# A minibinder for a putative transcriptional regulator

The target is a putative transcriptional regulator from Nocardiopsaceae, and the sequence used may be a single domain of it.

Target sequence: MRGLGELEAAIMGALWRTEVPLSVRGVRENMVYDRDVAYTTVMTVANILFHKRLVDREKDGRAWVYWARESHAEYTARVMEEVLDTGPDPGATLLRFVERFDEEEMARLHHVFSQVRDRHVAGRTSPTVRSSTAPSATAQ

Starting binder, a 63-residue miniprotein: SDEAERLARRAVAHLLAGRLEDAAEAVAELKSYLDENPGDEDDFDEYERLFEENGFDFYQYFL

Modelled complex:
């Protein structure tokens, strides 16, 4: 995960994979990490992510529950855009990136392109408005 | 629990008095308690508020 420390990435991964709000214990139980991580360490890093505006939290009963503000795809797209904008020629960079795609990846891109084009036909709107979607929050 | 709250109050009291080594000990005990009792103390906003009300950042002490 570009821009995230190892533990931050593990926590975000748990939240993205589960797609439901999680308590600190829930995050700890759903993380993929190469060693045990103390409860208070997960608690602290989850709240660092909250202050970084990468996750939100709310009370569900007595416990805070956390969820990612952006989907994994939305976050990754934002990071890709940032990286793309650091270079002198974004067009050349995109060409090199797409040239690496195999047939399965190209088929997915074609499908995605069709979906975006259908959205433009239906909506007639400017492309790309960043938005965050509040999740359906059910505490466990 | 009463134990976690007692440890948090003790840590803040030591911080206010400038007894940093004693405060670090109280924080270490609080961390151990919470790590050993995660189901009992999921609600840490009370400890967070106690630290913040006294001018201390709770999360600074828990990395």
């Amino acid at each position: 995960m570009r821009g995230l420390g190892e533990l931050e990435a593990a926590i975000m991964g748990a939240l993205w994979r589960t797609e439901v709000p999680l308590s600190v214990r829930g995050v700890r139980e759903n993380m993929v990490y190469d060693r045990d991580v103390a409860y208070t360490t997960v608690m602290t890093v989850a709240n660092i992510l909250f202050h970084k505006r990468l996750v939100d939290r709310e009370k569900d009963g007595r416990a805070w529950v956390y969820w990612a503000r952006e989907s994994h795809a939305e976050y990754t797209a934002r990071v890709m855009e940032e990286v793309l904008d650091t270079g002198p020629d974004p067009g050349a960079t995109l060409l090199r990136f797409v040239e690496r795609f195999d047939e399965e990846e190209m088929a997915r891109l074609h499908h995605v392109f069709s979906q975006v084009r259908d959205r433009h036909v239906a909506g007639r709107t400017s492309p790309t408005v960043r938005s965050s979607t509040a999740p359906s929050a059910t505490a466990q | 629990s009463d134990e976690a709250e007692r440890l948090a109050r003790r840590a803040v009291a030591h911080l206010l008095a400038g007894r940093l080594e004693d405060a670090a000990e109280a924080v270490a005990e609080l961390k151990s308690y919470l790590d050993e009792n995660p189901g009992d103390e999921d609600d840490f906003d009370e400890y967070e508020r106690l630290f913040e009300e006294n001018g201390f950042d709770f999360y600074q002490y828990f990395l």

The site spans helical residues of the target, including Arg25, Tyr39, Thr40, Met43 and Thr44, strand residues such as Arg57, Lys59 and Trp64, and loop residues such as Ser23 and Arg62. All structures and binding effects described here are computed, not measured.

Each variant mutates the incumbent, the best binder so far. The first incumbent is the starting design, which cannot be placed on the target with confidence.

## Pro38Glu and Glu41Asp

For the variant with glutamate in place of Pro38 and aspartate in place of Glu41, the predicted strength of binding grows. A defined pose emerges, with both residues in a binder loop. Glu38 hydrogen-bonds through its backbone to the target's Arg25, and Asp41 grazes the target's Arg62. Removing proline may let the loop adapt to this basic surface, though neither mutation is tested alone. Both carry forward.

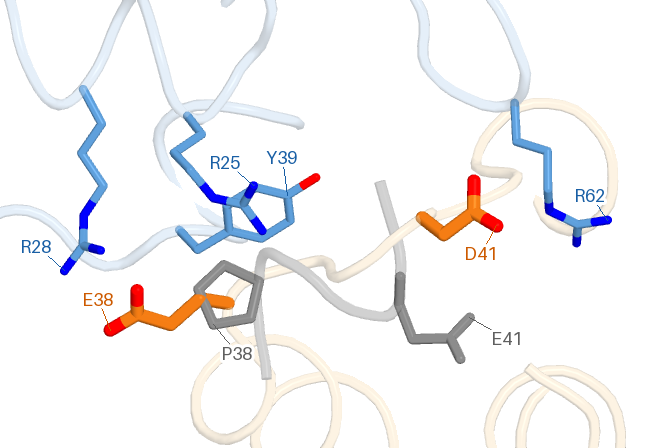
Glu38 and Asp41 near the target's Arg25 and Arg62, with old side chains gray, new ones orange and target residues blue. Dashes in these pictures mark polar contacts in a single prediction; a bond that most other predictions lack is treated as absent in the text.

## Asp45Phe and Leu63Phe

Phenylalanine in place of both Asp45 and Leu63 raises predicted affinity. On helix 3, Asp45 rested against the target's Trp64; Phe45 also reaches the target's Lys59, and a ring plausibly suits the indole and the lysine's hydrocarbon stem better than a carboxylate does. Terminal Phe63 meets the target's Thr44 and Ile48, as leucine did. The pose shifts, trading some contacts for others, including a hydrogen bond from binder Asp42 to the target's Ser23. This becomes the incumbent.

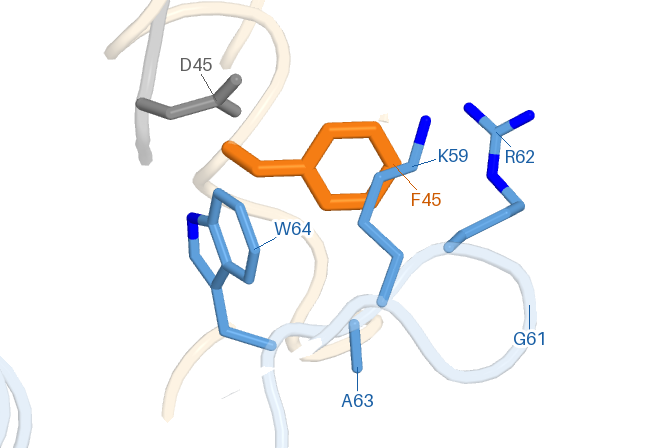
Phenylalanine in place of Asp45, beside the target's Lys59 and Trp64.

## Glu38Ile, Phe44Leu and Glu48Arg

When isoleucine goes in place of Glu38, leucine in place of Phe44 and arginine in place of Glu48, predicted affinity falls steeply. No reliable pose remains. In the incumbent, Phe44 on helix 3 nestles among the target's Val24, Tyr39, Met43 and Trp64, while Glu48 forms a salt bridge with its Arg57 and a hydrogen bond with Trp64. Leucine may underfill that pocket, and arginine would bring like charges together.

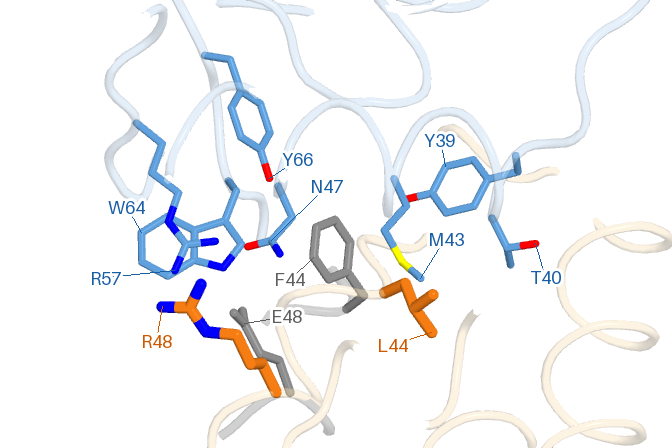
Leu44 and Arg48, overlaid on the incumbent's pose, with the target's Tyr39, Met43, Arg57 and Trp64.

## Leu34Gln, Asp43Asn and Phe62Ile

With glutamine in place of Leu34, asparagine in place of Asp43 and isoleucine in place of Phe62, modelled binding deteriorates relative to the incumbent. Gln34 still touches the target's Thr40, but neutral Asn43 gives up the salt bridge to its Arg62. On helix 4, Phe62 covered the target's Thr40, Met43 and Thr44; isoleucine reaches only Thr44. In the shifted pose, binder Glu38 pairs with the target's Arg25 and Arg28, apparently without making up the loss.

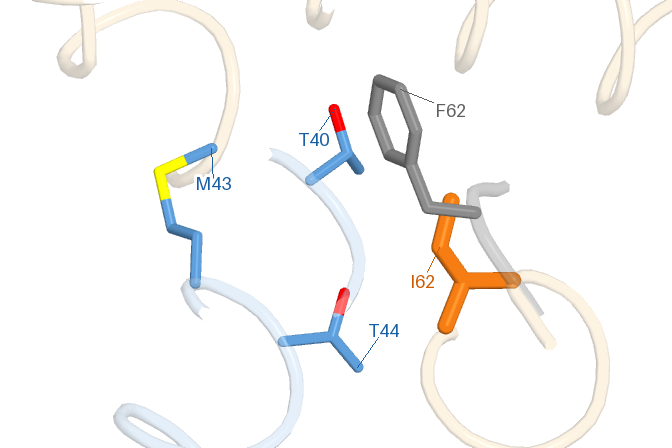
Isoleucine in place of Phe62, with the target's Thr40, Met43 and Thr44.

## Leu34Ile, Asp41Ser and Glu48Phe

The change is isoleucine in place of Leu34, serine in place of Asp41 and phenylalanine in place of Glu48; the predicted hold is much looser. The binder has no settled position. Leu34 lay against the target's Thr40, and Asp41 only brushed its Arg25. The likeliest cost is at position 48, where phenylalanine cannot pair with the target's Arg57.

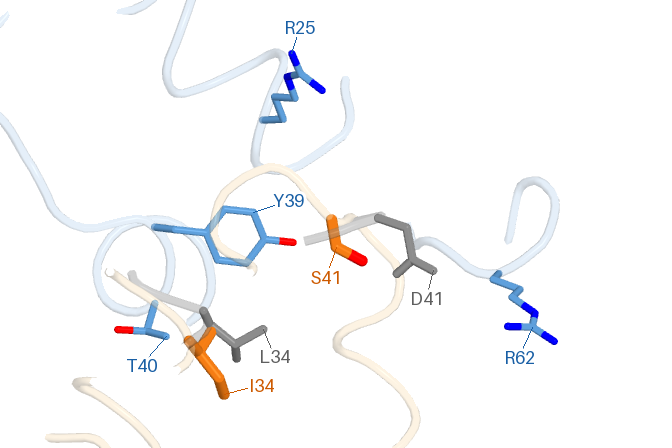
Ile34 and Ser41, with the target's Arg25, Tyr39, Thr40 and Arg62.

## Phe44Trp and Glu46Asp

For the variant with tryptophan in place of Phe44 and aspartate in place of Glu46, computed binding strength shrinks sharply. Trp44 leaves the hydrophobic pocket and lies against the target's Arg62, with a hydrogen bond between their backbones. The larger ring may simply not fit. Asp46 skims the target's Trp64, where glutamate had no steady partner, and binder Asp42 loses its contacts with the target's Ser23 and Arg25.

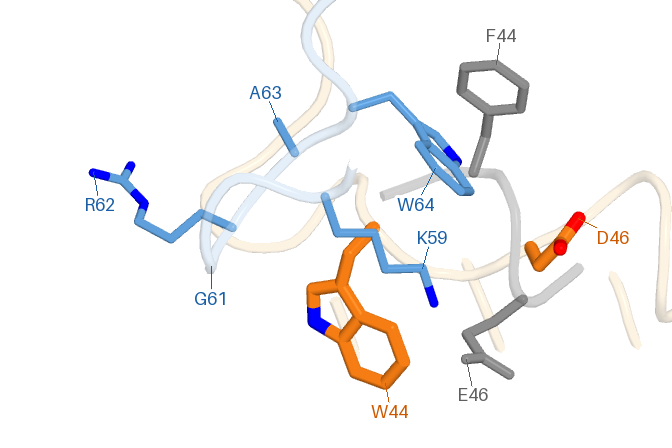
Trp44 and Asp46 near the target's Arg62 and Trp64, with the incumbent overlaid on the new pose.

## Phe44Val, Phe45Asp and Tyr59Pro

Valine in place of Phe44, aspartate in place of Phe45 and proline in place of Tyr59 greatly lower predicted affinity. The model finds no dependable pose. Three interface rings disappear together, including Tyr59, which lay on the target's Thr44 and Asn47 and hydrogen-bonded to its Arg57. Proline may also distort helix 4.

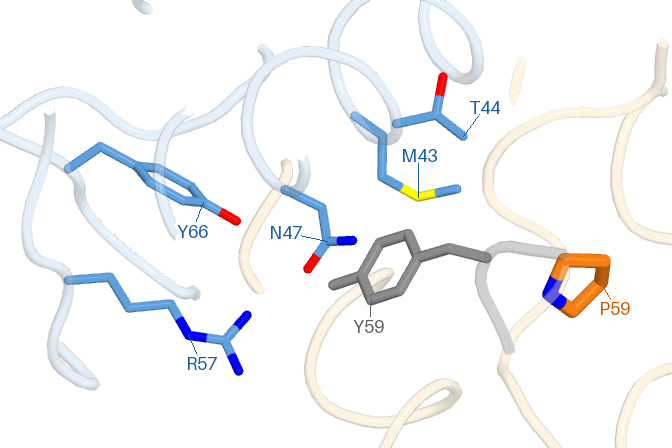
Proline in place of Tyr59, overlaid on the incumbent's pose, near the target's Thr44, Asn47 and Arg57.

## Glu48Thr and Tyr59Pro

When the binder takes threonine in place of Glu48 and proline in place of Tyr59, expected affinity drops a long way. Docking is again uncertain, even with Phe44 and Phe45 intact. Both replaced residues engaged the target's Arg57, and neither a short, neutral threonine nor a proline is likely to do the same.

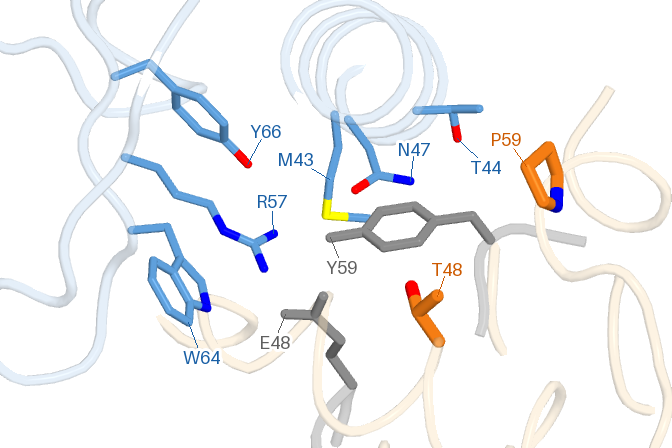
Thr48 and Pro59, with the target's Asn47, Arg57 and Trp64.

## Asp43Asn, Tyr59Met and Phe62Leu

Given asparagine in place of Asp43, methionine in place of Tyr59 and leucine in place of Phe62, predicted binding deteriorates severely. Asn43 stays against the target's Arg62 without the salt bridge. Met59 preserves the packing on the target's Thr44 and Asn47 but has no hydroxyl for its Arg57. Leu62 makes only glancing contact with the target's Met43 and Thr44. Each mutation looks conservative, yet each gives up a specific interaction.

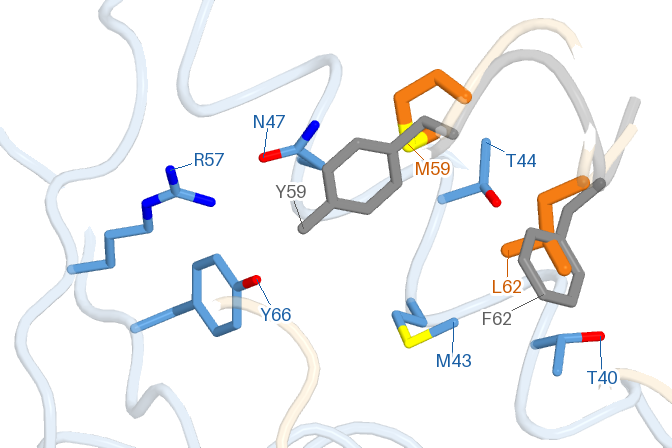
Met59 and Leu62, with the target's Met43, Thr44, Asn47 and Arg57.

## Glu38His and Phe62Ile

Here the mutations are histidine in place of Glu38 and isoleucine in place of Phe62, and the modelled grip is far looser. His38 hydrogen-bonds to the target's Arg28 instead of Arg25, and binder Asp40 and Asp42 also let go of Arg25. Ile62 retains only the target's Met43. As before, isoleucine covers less of the helix than phenylalanine, although the disturbed loop may matter as much.

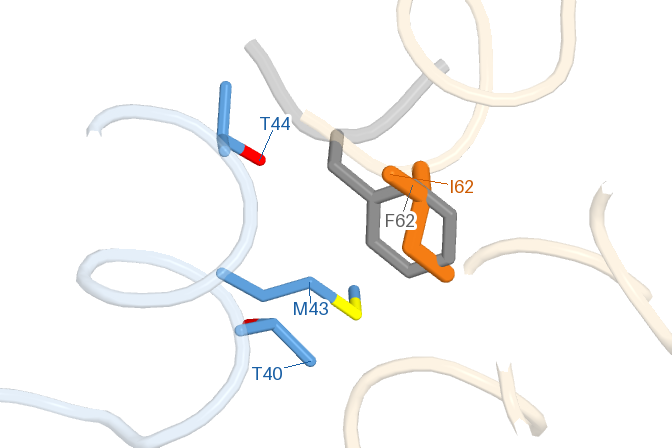
Isoleucine in place of Phe62, facing the target's Thr40, Met43 and Thr44.

## Ala26Asp and Val27Ala

For the variant with aspartate in place of Ala26 and alanine in place of Val27, the computed strength of binding grows. Neither helix 2 position holds a steady contact with the target, before or after, and the backbones of binder Glu38 and Asp40 lose their hydrogen bonds to the target's Arg25. The contacts do not explain the gain. Both mutations pass into the new incumbent.

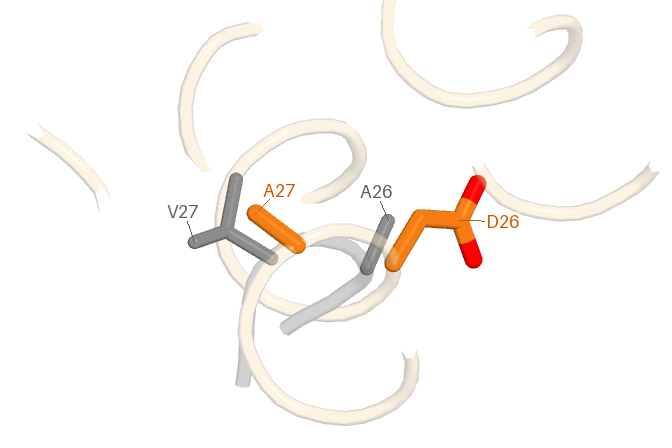
Asp26 and Ala27, with no target residue close enough to draw.

## Asp35Glu and Asp41Glu

Glutamate in place of both Asp35 and Asp41 lowers predicted affinity drastically. No convincing pose survives. Asp35, on helix 2, hydrogen-bonded to the backbone of the target's Tyr39 and Thr40 and to the Thr40 side chain; Asp41 had come to form a salt bridge with its Arg25. Both charges are conserved, so the extra side-chain length probably upsets the geometry at one or both positions.

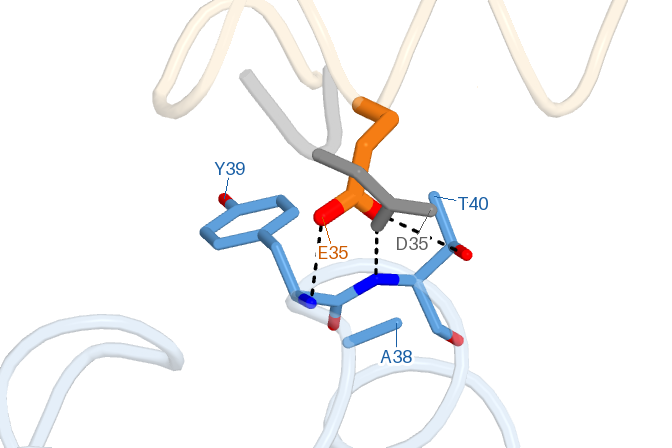
Glutamate in place of Asp35, beside the target's Ala38, Tyr39 and Thr40.

## Leu34Asp, Phe58Tyr and Phe62Leu

Putting aspartate in place of Leu34, tyrosine in place of Phe58 and leucine in place of Phe62 makes modelled affinity plunge. The binder can no longer be placed reliably. The original side chains together covered the target's Thr40 and Met43. Adding a charge and a hydroxyl while removing a ring probably spoils this nonpolar packing.

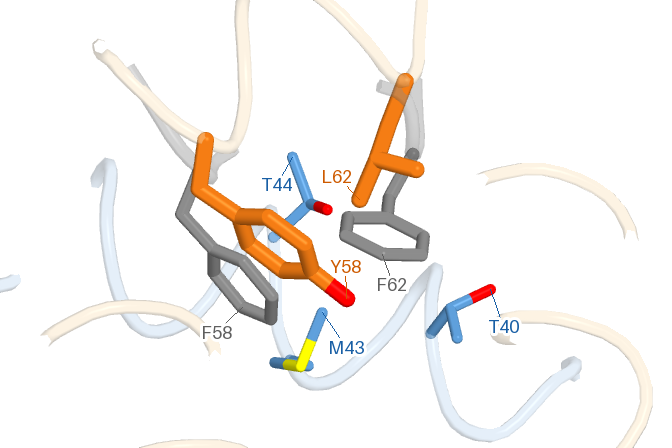
Tyr58 and Leu62, overlaid on the incumbent's pose, with the target's Thr40, Met43 and Thr44.

## Asp35Pro, Asp43Glu and Phe44Met

With proline in place of Asp35, glutamate in place of Asp43 and methionine in place of Phe44, predicted binding is far poorer than the incumbent's. The pose is left undefined. Proline cannot supply Asp35's hydrogen bonds, glutamate alters the reach toward the target's Arg62, and flexible methionine may fill the pocket less well than a flat ring. Any of these could be responsible.

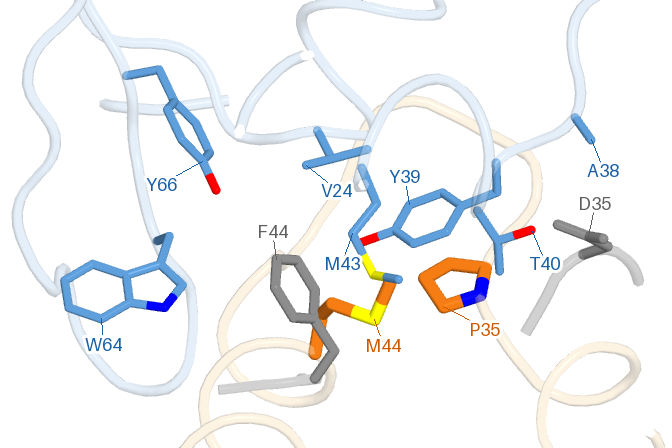
Pro35 and Met44, overlaid on the incumbent's pose, with the target's Val24, Tyr39, Thr40, Met43 and Trp64.

## Glu38Val and Glu48Trp

The change is valine in place of Glu38 and tryptophan in place of Glu48; the expected hold is much weaker. No trustworthy pose is found. Valine removes a like-charge pairing with the target's Glu29, which might help, but tryptophan forfeits the salt bridge to its Arg57. Every variant lacking Glu48 has lost its pose, though always alongside other mutations.

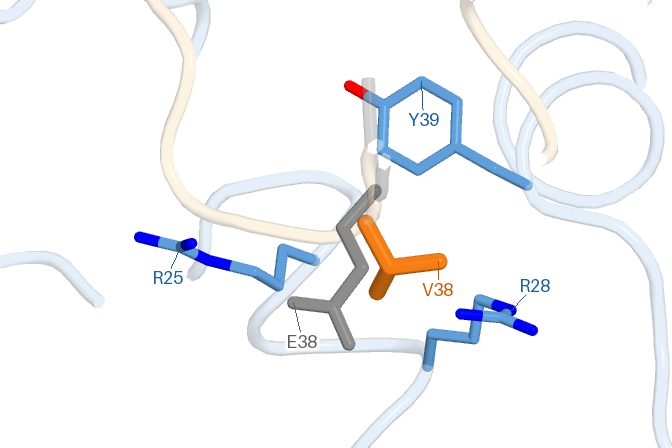
Valine in place of Glu38, overlaid on the incumbent's pose, near the target's Arg25, Arg28 and Tyr39.

## Ser32Arg, Glu53Ser and Phe63Leu

For the variant with arginine in place of Ser32, serine in place of Glu53 and leucine in place of Phe63, predicted binding strengthens. Positions 32 and 53 have no steady target partner in either form. The restored Leu63 lies on the target's Thr44 as phenylalanine did, suggesting that a ring is unnecessary there. Binder Glu38 gains packing on the target's Tyr39, but the contacts offer little other explanation. All three mutations are kept.

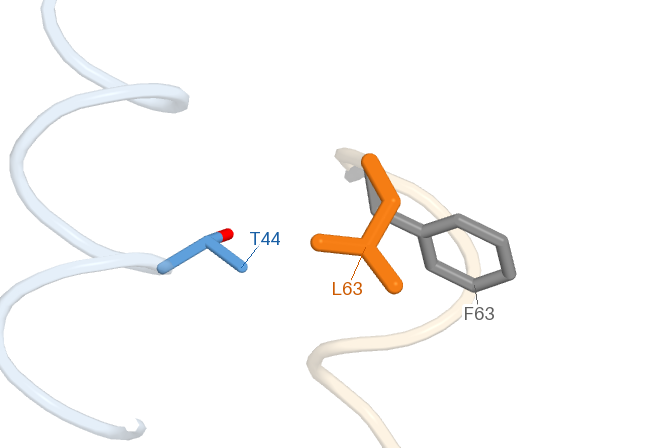
Leucine in place of Phe63, beside the target's Thr44.

## The resulting design

That variant is the best overall, with a confidently modelled interface and far better predicted binding than the start. It differs from the starting binder by Asp26, Ala27, Arg32, Glu38, Asp41, Phe45 and Ser53.

Final sequence: SDEAERLARRAVAHLLAGRLEDAAEDAAELKRYLDENEGDDDDFFEYERLFESNGFDFYQYFL

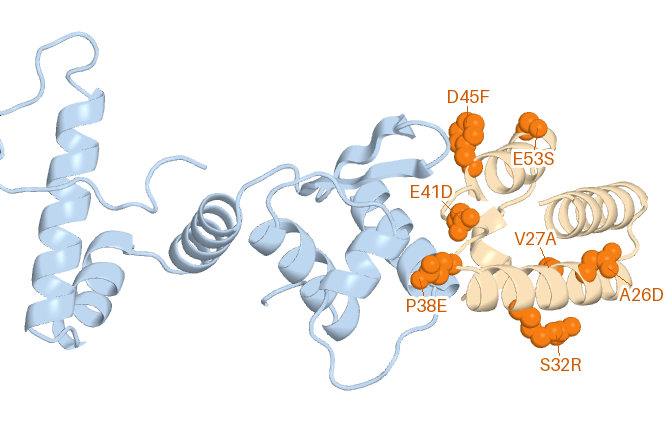
The final complex, with the target pale blue, the binder pale orange and side chains that differ from the start as orange spheres.

## What the target wants

The predictions favor an aromatic center with acidic residues around it, although every variant combines mutations, so individual preferences are inferences. Binder Phe44 fills the pocket formed by the target's Val24, Tyr39, Met43 and Trp64, with Phe45 alongside on Lys59 and Trp64. Binder Phe58, Tyr59 and Phe62 cover the target helix around Met43, flanked by leucines at positions 34 and 63.

Among polar contacts, the models favor binder Asp35 against the target's Tyr39 and Thr40, Glu38 and Asp42 at its Arg25, and Asp43 at its Arg62. The target's Arg57 is best served by the carboxylate of Glu48 together with the hydroxyl of Tyr59.

The predictions argue against resizing Phe44, exchanging Phe62 for an aliphatic residue, removing the charge at binder positions 43 or 48, lengthening the interface aspartates, and placing proline in the contacting helices.